Scientist: The site is a stretch of helices where leucines and aromatic rings lie among acidic and polar side chains, so a binder has to cover greasy surface while accommodating the charges beside it. The target is EspC, an excreted type VII ESX virulence factor from Pseudonocardiaceae, possibly just one domain of it.

The target sequence is: MGEHGEEFGADLYKLLVVAKDNLPSVAAEYREAASKLGAVLSNLDGVLRRPDLFGGGSLGPVHAAWVALHADAAKFLSDTESSLTDTGEALAQAVNQYAETDHAAKVELDRLRQTVGEPVPDQR

Our 93-residue starting minibinder is: SLKEQLKLVIEAIKILFPLKDHLRKKHDIKDMPPKQRKISRRARKRAKAAEKELKKGGGSDAKLLLMFVALVGDLPKVIAVFLAMFEAAKKKQ

Predicted structure:
């Protein structure tokens, strides 16, 4: 039936919106979170650091634990941001490759891109 | 919000599976290799669990975050399975 291509075109359009708008927007949220965590670590390092006759050793393990915890959190956020960005690119590639193999779906996808809009993140 | 991020990834996974099945039927492609089936089954199971958690009003933010991270890890693998169907379709040529 000819309607199957049109139904898949709408699904491809939804996936393209996810790939080009939604996932990059969420990735930016994780990048901002990583930036904020870096600022907290810088402030905490200044607070926990002390010139000591006696206390340097006593703060060493606590300071090291805080640094390790924040490093793990920063890596988690950065890895998540990278995964979201890479997923968006792979998803867009998958949409484009499907459209190259399904003419009816491509026609409907292109129609939606023209009538509803080209999916882009909020860029200006 | 975290709930909206989780819904986004769940929806993407839910759209990909019908498209994969349609592509398989359209090009008369046999079953996927066992590794690809395991990836697909795991992603479906985890998306269903996450959807159920959201319907309960969403547990703790920590639980939702762990589910999100798991699905973000699954999504590229599901996309790779989808792309492998195109390679199989080209061979049916």
């Amino acid at each position: 039936m000819g309607e199957h291509g049109e139904e898949f075109g709408a699904d491809l359009y939804k996936l393209l919106v996810v790939a080009k708008d939604n996932l990059p927007s969420v990735a930016a949220e994780y990048r901002e979170a990583a930036s904020k965590l870096g600022a907290v670590l810088s402030n905490l390092d200044g607070v926990l650091r002390r010139p000591d006759l006696f206390g340097g050793g006593s703060l060493g393990p606590v300071h090291a634990a805080w640094v390790a915890l924040h490093a793990d959190a920063a890596k988690f956020l950065s890895d998540t941001e990278s995964s979201l960005t890479d997923t968006g690119e792979a998803l867009a590639q998958a949409v484009n490759q499907y459209a190259e193999t399904d003419h009816a779906a491509k026609v409907e996808l292109d129609r939606l891109r023209q009538t509803v809009g080209e999916p882009v993140p909020d860029q200006r | 919000s975290l709930k909206e991020q989780l819904k986004l990834v769940i929806e993407a996974i839910k759209i990909l599976f019908p498209l994969k099945d349609h592509l398989r039927k359209k090009h008369d492609i046999k079953d996927m290799p066992p590794k690809q089936r395991k990836i697909s089954r795991r992603a479906r199971k985890r998306a269903k669990a996450a959807e159920k958690e959201l319907k309960k009003g969403g547990g703790s933010d920590a639980k939702l975050l762990l589910m999100f991270v798991a699905l973000v890890g699954d999504l590229p693998k599901v996309i790779a399975v989808f792309l492998a169907m195109f390679e199989a379709a080209k061979k049916k040529q």

Colleague: It meets the target with helices 1 and 3. All structures and binding effects here are computed, not measured. Each mutant is compared with the template, meaning the best design so far.

Scientist: Take L23V with F86R. Binder L23 in helix 1 touches target Y98, and F86 in helix 3 lies against target Q97, Y98 and T101. Beneficial, detrimental or neutral?

Colleague: Detrimental, by prediction, and no reliable pose emerges. Valine's shorter reach or arginine's charge could disturb the packing around target Y98, but the pair can't be separated.

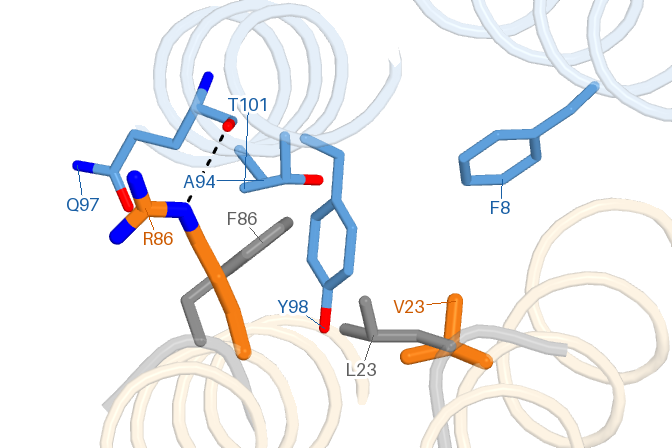
F86R and L23V near target Q97, Y98 and T101, with old side chains gray, new ones orange and target residues blue. In every panel, a dashed line is a polar contact in that particular model; the text goes by what most predictions agree on, which may be fewer bonds.

Scientist: I15V shortens a helix 1 residue touching target D11, K14 and L15. True or false: the mutant binds less well?

Colleague: False; predicted binding is about the same. Valine keeps only the contact with target L15, which may be the part that matters. The template stays.

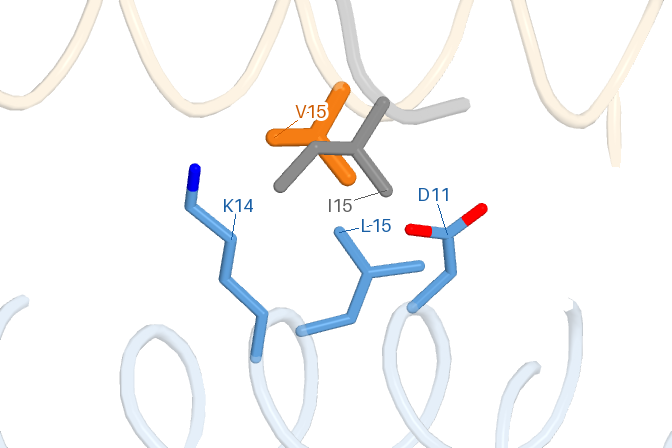
I15V beside target D11, K14 and L15.

Scientist: I79Q is in helix 3, where isoleucine rests on target A90 and L91. How does the favourability of binding respond?

Colleague: It is predicted to go down, and the complex can't be placed with confidence. That nonpolar patch probably offers an amide no hydrogen bonds to replace those with water.

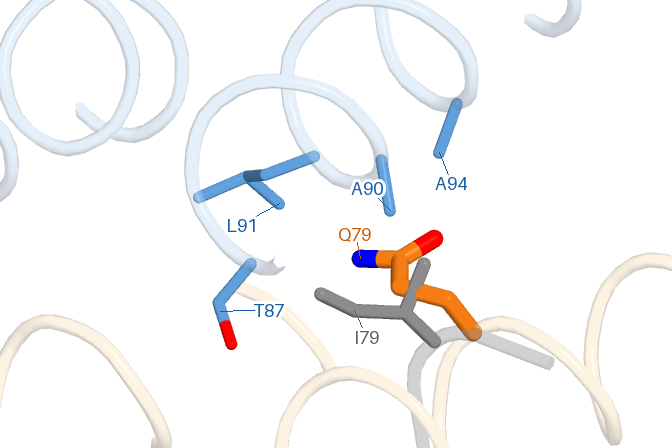
I79Q laid onto the template's pose, with target T87, A90, L91 and A94.

Scientist: P18K replaces a helix 1 proline that has no lasting target contact. Which label fits?

Colleague: Beneficial, with a large predicted gain, so this becomes the template. The lysine lies along target E7, F8 and D11 and forms salt bridges with E7 and D11. Its positive tip suits that acidic patch, and removing proline may also steady the helix.

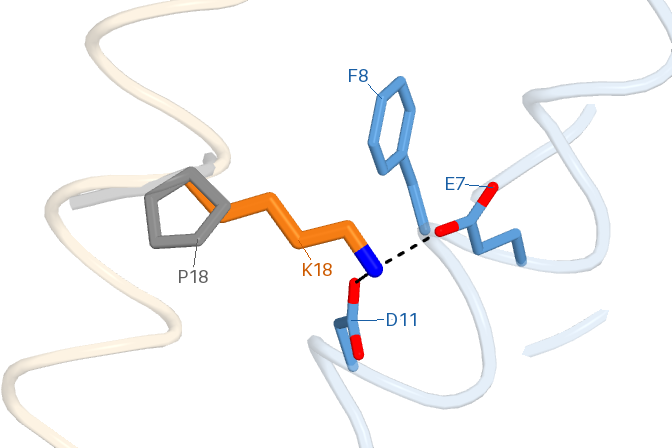
P18K with target E7, F8 and D11.

Scientist: Consider Q5W with L16W, both in helix 1. Q5 touches target V26, and L16 sits against target L15 and L91. Is it true that binding weakens?

Colleague: True, it is predicted to bind far less well, so both are dropped. W5 spreads over target V26, E29 and Y30, while W16 trades the leucines for target A94. Binder F82 also loses target A94 and Y98. The bulky rings may disrupt the fit, though neither can be blamed alone.

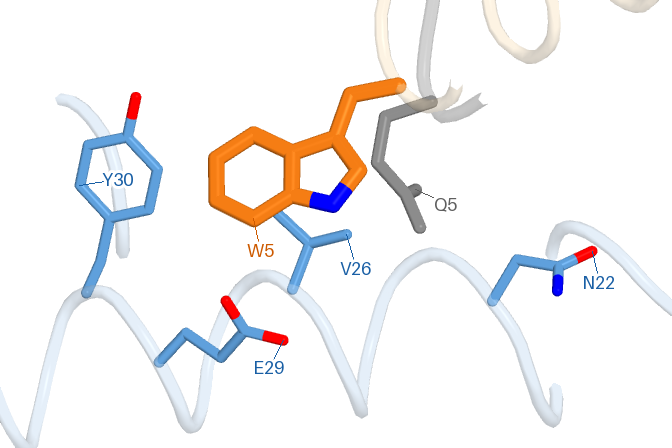
Q5W with target N22, V26, E29 and Y30.

Scientist: P76Q alters a helix 3 proline that just grazes target T87. What happens to favourability?

Colleague: It goes up in the prediction, and the template now includes Q76. Glutamine only brushes target S83, D86 and T87, but binder L65, F68 and V72 pick up target F76, L84 and S83, respectively. Proline lacks the backbone hydrogen that a helix uses for bonding, so replacing it may seat helix 3 better.

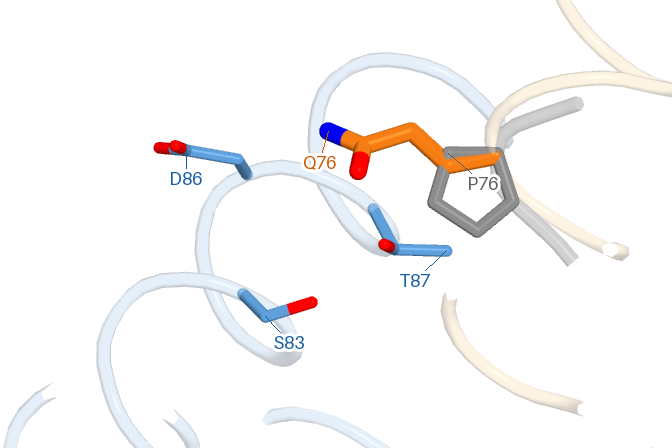
P76Q near target S83, D86 and T87.

Scientist: What about L23Q with F86L? L23 by now only skims target T101, while F86 covers target Q97, Y98 and T101. Helpful, harmful or neutral?

Colleague: Helpful, as modelled, and both changes join the template. Q23 rests on target Y98, and L86 keeps Q97 and Y98. Binder K90 gains a hydrogen bond to target Q97, a salt bridge with E100 and packing on T101. The smaller leucine may make room for it, but the credit belongs to the pair.

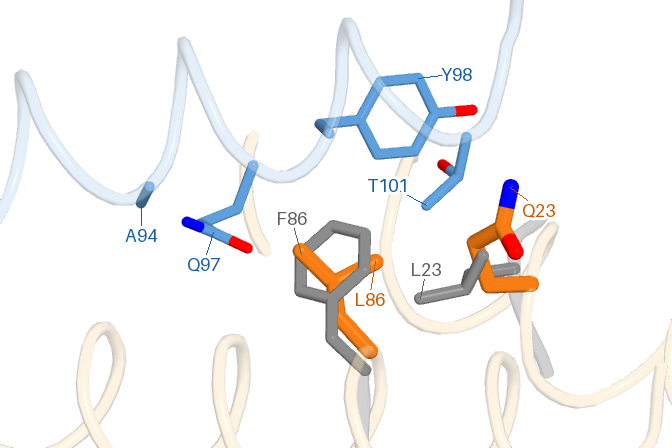
F86L and L23Q with target A94, Q97, Y98 and T101.

Scientist: Q5K puts a charge where glutamine touches target V26. True or false: it binds worse than the template?

Colleague: False; it is expected to bind about as well, and isn't kept. Lysine packs on target N22 and V26 and makes a backbone hydrogen bond with N22. Binder K90 loses its bonds to target Q97 and E100, so gains and losses may cancel.

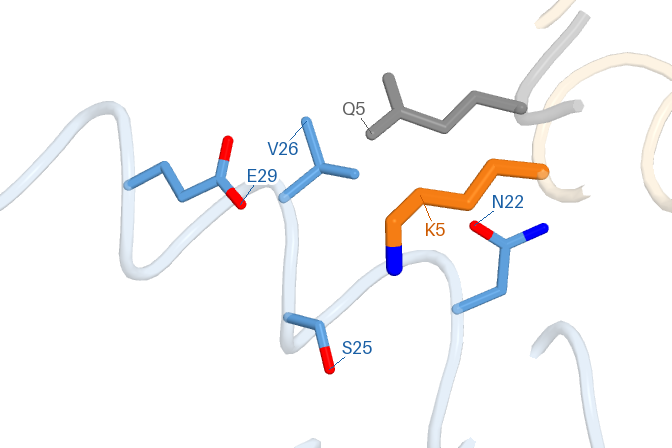
Q5K near target N22, S25, V26 and E29.

Scientist: L8A trims a helix 1 leucine lying against target N22. Does binding become more or less favourable?

Colleague: It is essentially unaffected in the prediction. Alanine still reaches target N22, binder Q5 hydrogen-bonds to it, and binder A12 meets target V18. Those neighbours may compensate. The template keeps leucine.

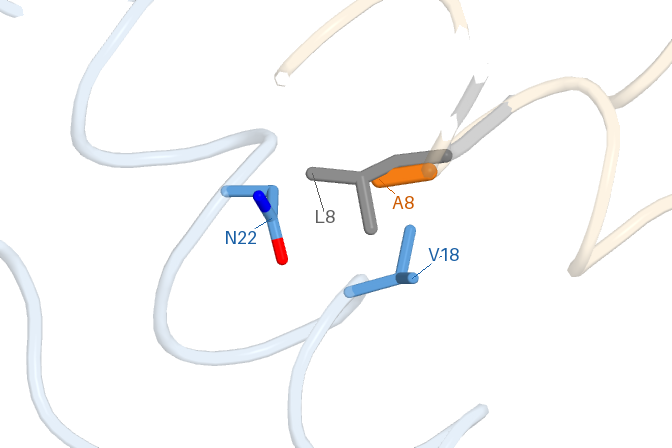
L8A with target V18 and N22.

Scientist: Suppose L8A comes with R24M. L8 touches target N22, while R24, also in helix 1, has no regular target partner. How would you label that?

Colleague: Neutral, computationally, so neither is adopted. A8 behaves as before and M24 makes no stable contact, which probably explains why its lost charge matters little.

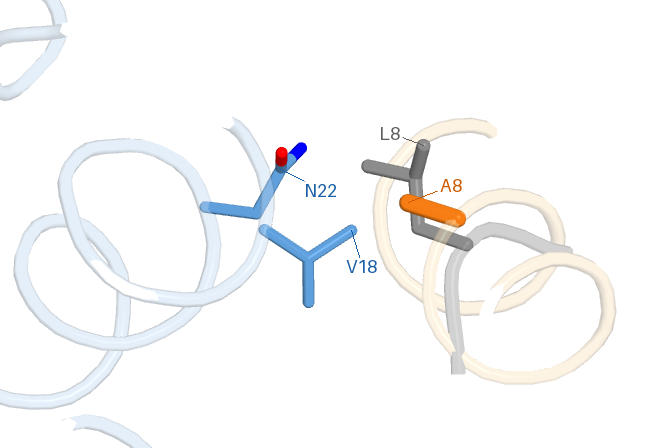
L8A, from the mutant also carrying R24M, with target V18 and N22.

Scientist: Try K14R with L83K. Binder K14 in helix 1 has no persistent contact, and L83 in helix 3 rests on target A94 and Q97. True or false: binding suffers?

Colleague: False; the prediction is about level, and the template stands. R14 finds no steady partner. K83 packs on target Q93 and A94 and hydrogen-bonds to Q93, so its hydrocarbon stem may stand in for leucine.

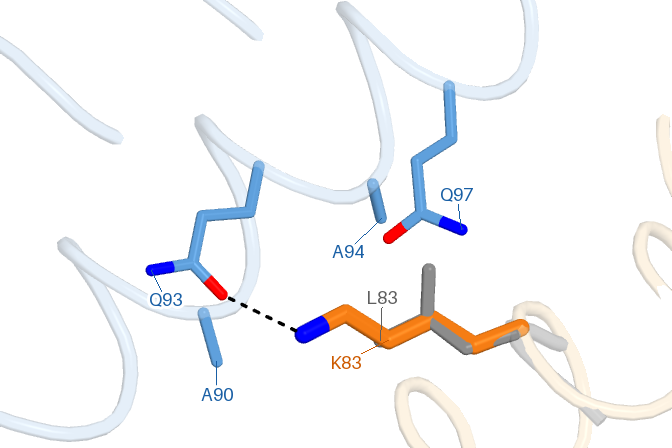
L83K with target A90, Q93, A94 and Q97.

Scientist: L8I reshapes the side chain that touches target N22. What is the effect on favourability?

Colleague: Essentially none is predicted. Isoleucine adds target V18 while retaining N22, but that extra packing seems to be worth little. L8 remains.

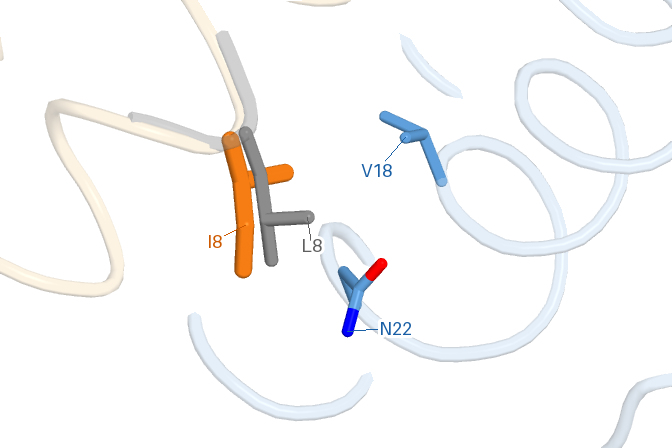
L8I beside target V18 and N22.

Scientist: F68V removes a helix 3 ring that contacts target V26 and L84. Beneficial, detrimental or neutral?

Colleague: Predicted neutral, and not carried forward. Valine merely grazes target Y30. Binder Q5 gains a hydrogen bond to that tyrosine, but the contacts don't clearly explain why losing the ring costs so little.

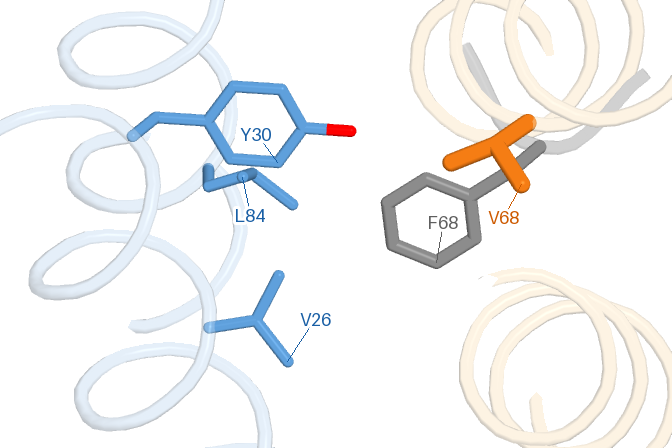
F68V with target V26, Y30 and L84.

Scientist: L83A cuts back the leucine on target A94 and Q97. True or false: the hold weakens?

Colleague: False; modelled binding is much the same, although alanine hardly reaches target Q97. This position seems to contribute little through packing. The template is unchanged.

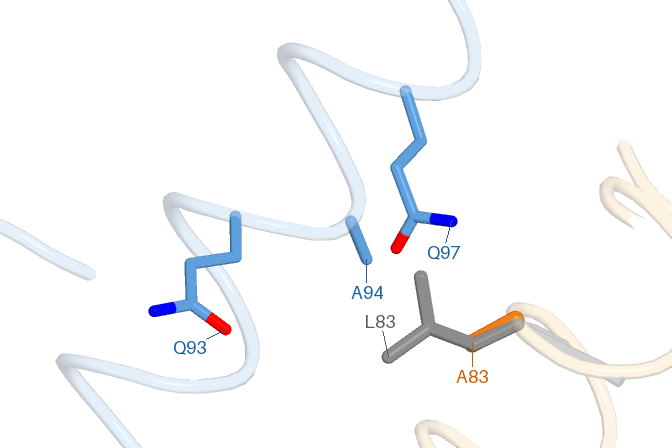
L83A near target Q93, A94 and Q97.

Scientist: L8K replaces the leucine beside target N22 with a charged residue. Where does favourability go?

Colleague: It stays about level in the model, so we keep leucine. Lysine also packs on target N22. This spot is probably exposed enough for a charge to stay in water.

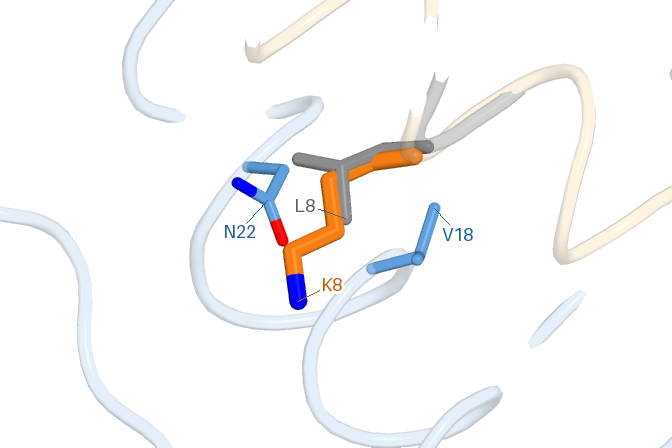
L8K with target V18 and N22.

Scientist: D61K and Q76R are both in helix 3. D61 has no steady target contact, and Q76 brushes target S83, D86 and T87. Which label applies?

Colleague: Neutral is the prediction, and neither stays. K61 remains unengaged, while R76 packs on target D86 and forms a salt bridge with it. An exposed ion pair may barely repay the cost of shedding water.

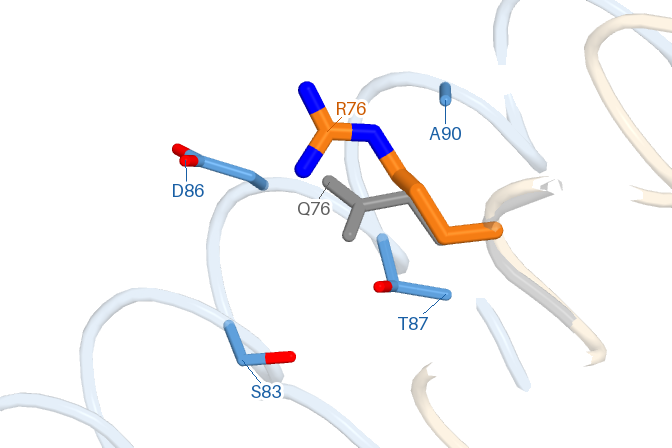
Q76R with target S83, D86, T87 and A90.

Scientist: Q23F places a ring where glutamine meets target Y98. True or false: this binds less well?

Colleague: False; it should bind about equally, by prediction. Phenylalanine covers target Y98 and T101, but binder K90 loses target Q97, E100 and T101, perhaps an even trade. Q23 stays.

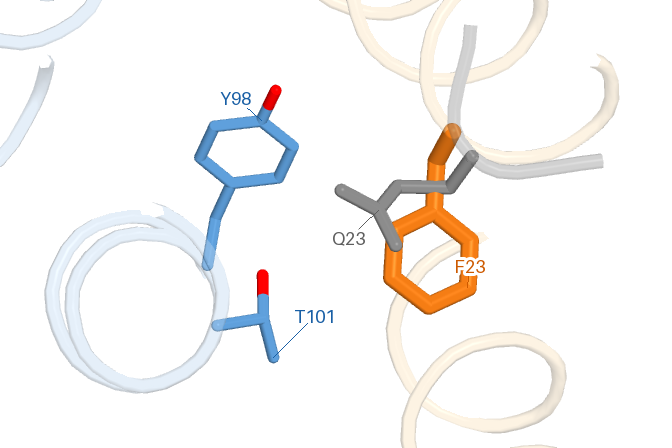
Q23F with target Y98 and T101.

Scientist: L83M gives a more flexible side chain where leucine touches target A94 and Q97. How is favourability affected?

Colleague: Hardly at all, as computed. Methionine keeps those contacts and adds target Q93, which fits the picture of a tolerant position. It isn't adopted.

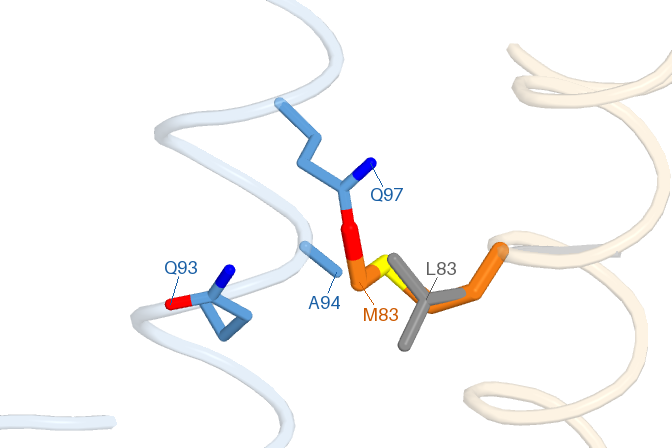
L83M beside target Q93, A94 and Q97.

Scientist: F82L replaces a helix 3 ring lying on target A94 and Y98. Beneficial, detrimental or neutral?

Colleague: Neutral in the prediction, so F82 stays. Leucine touches both only lightly, while binder Q23 and K26 gain hydrogen bonds to target T101, possibly making up the difference.

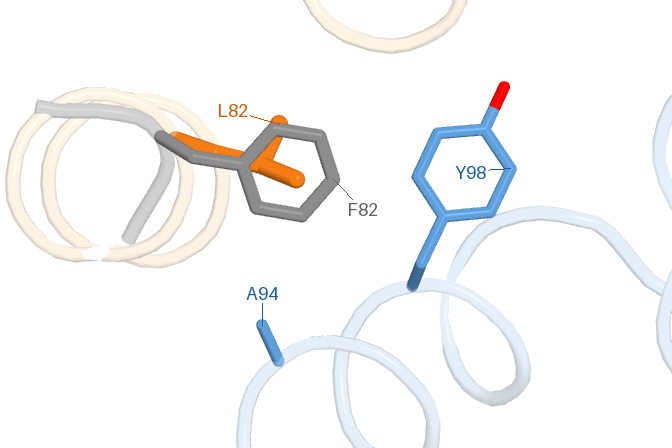
F82L with target A94 and Y98.

Scientist: Which design comes out best overall?

Colleague: The template carrying P18K, L23Q, P76Q and F86L. It is predicted to bind far better than the start, with a confidently modelled interface.

Its sequence is: SLKEQLKLVIEAIKILFKLKDHQRKKHDIKDMPPKQRKISRRARKRAKAAEKELKKGGGSDAKLLLMFVALVGDLQKVIAVFLAMLEAAKKKQ

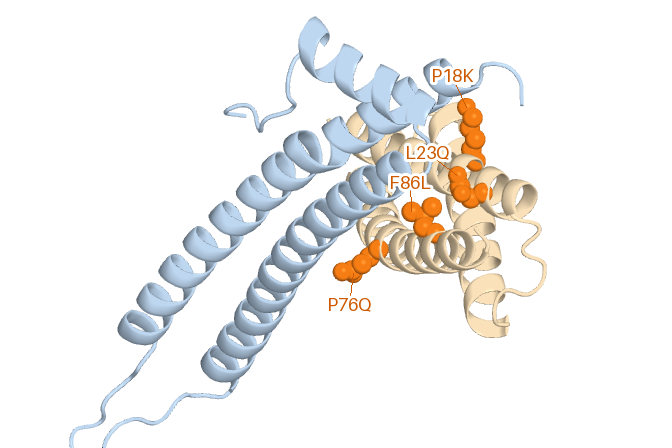
The whole final complex, with the target pale blue, the binder pale orange and side chains that differ from the start as orange spheres.

Scientist: So what does this target want from a binder?

Colleague: The predictions favor a nonpolar core with well-placed charges at its ends. Binder I79 and L16 cover target A90, L91 and L15, supported by I15, L19, V72 and L75. Lysine at binder position 18 meets target E7 and D11 and brings the clearest gain. At the patch around target Y98, they favor Q23 and L86 together, with binder K90 reaching target E100. Binder position 76 does well with glutamine or arginine in place of proline.

Binder positions 8 and 83 accept small, greasy or charged side chains, and 15, 68 and 82 each tolerate a smaller hydrophobic one, though extra contacts alone promise no gain. The predictions argue against prolines at 18 and 76, a polar amide at 79, paired tryptophans at 5 and 16, and valine at 23 combined with arginine at 86.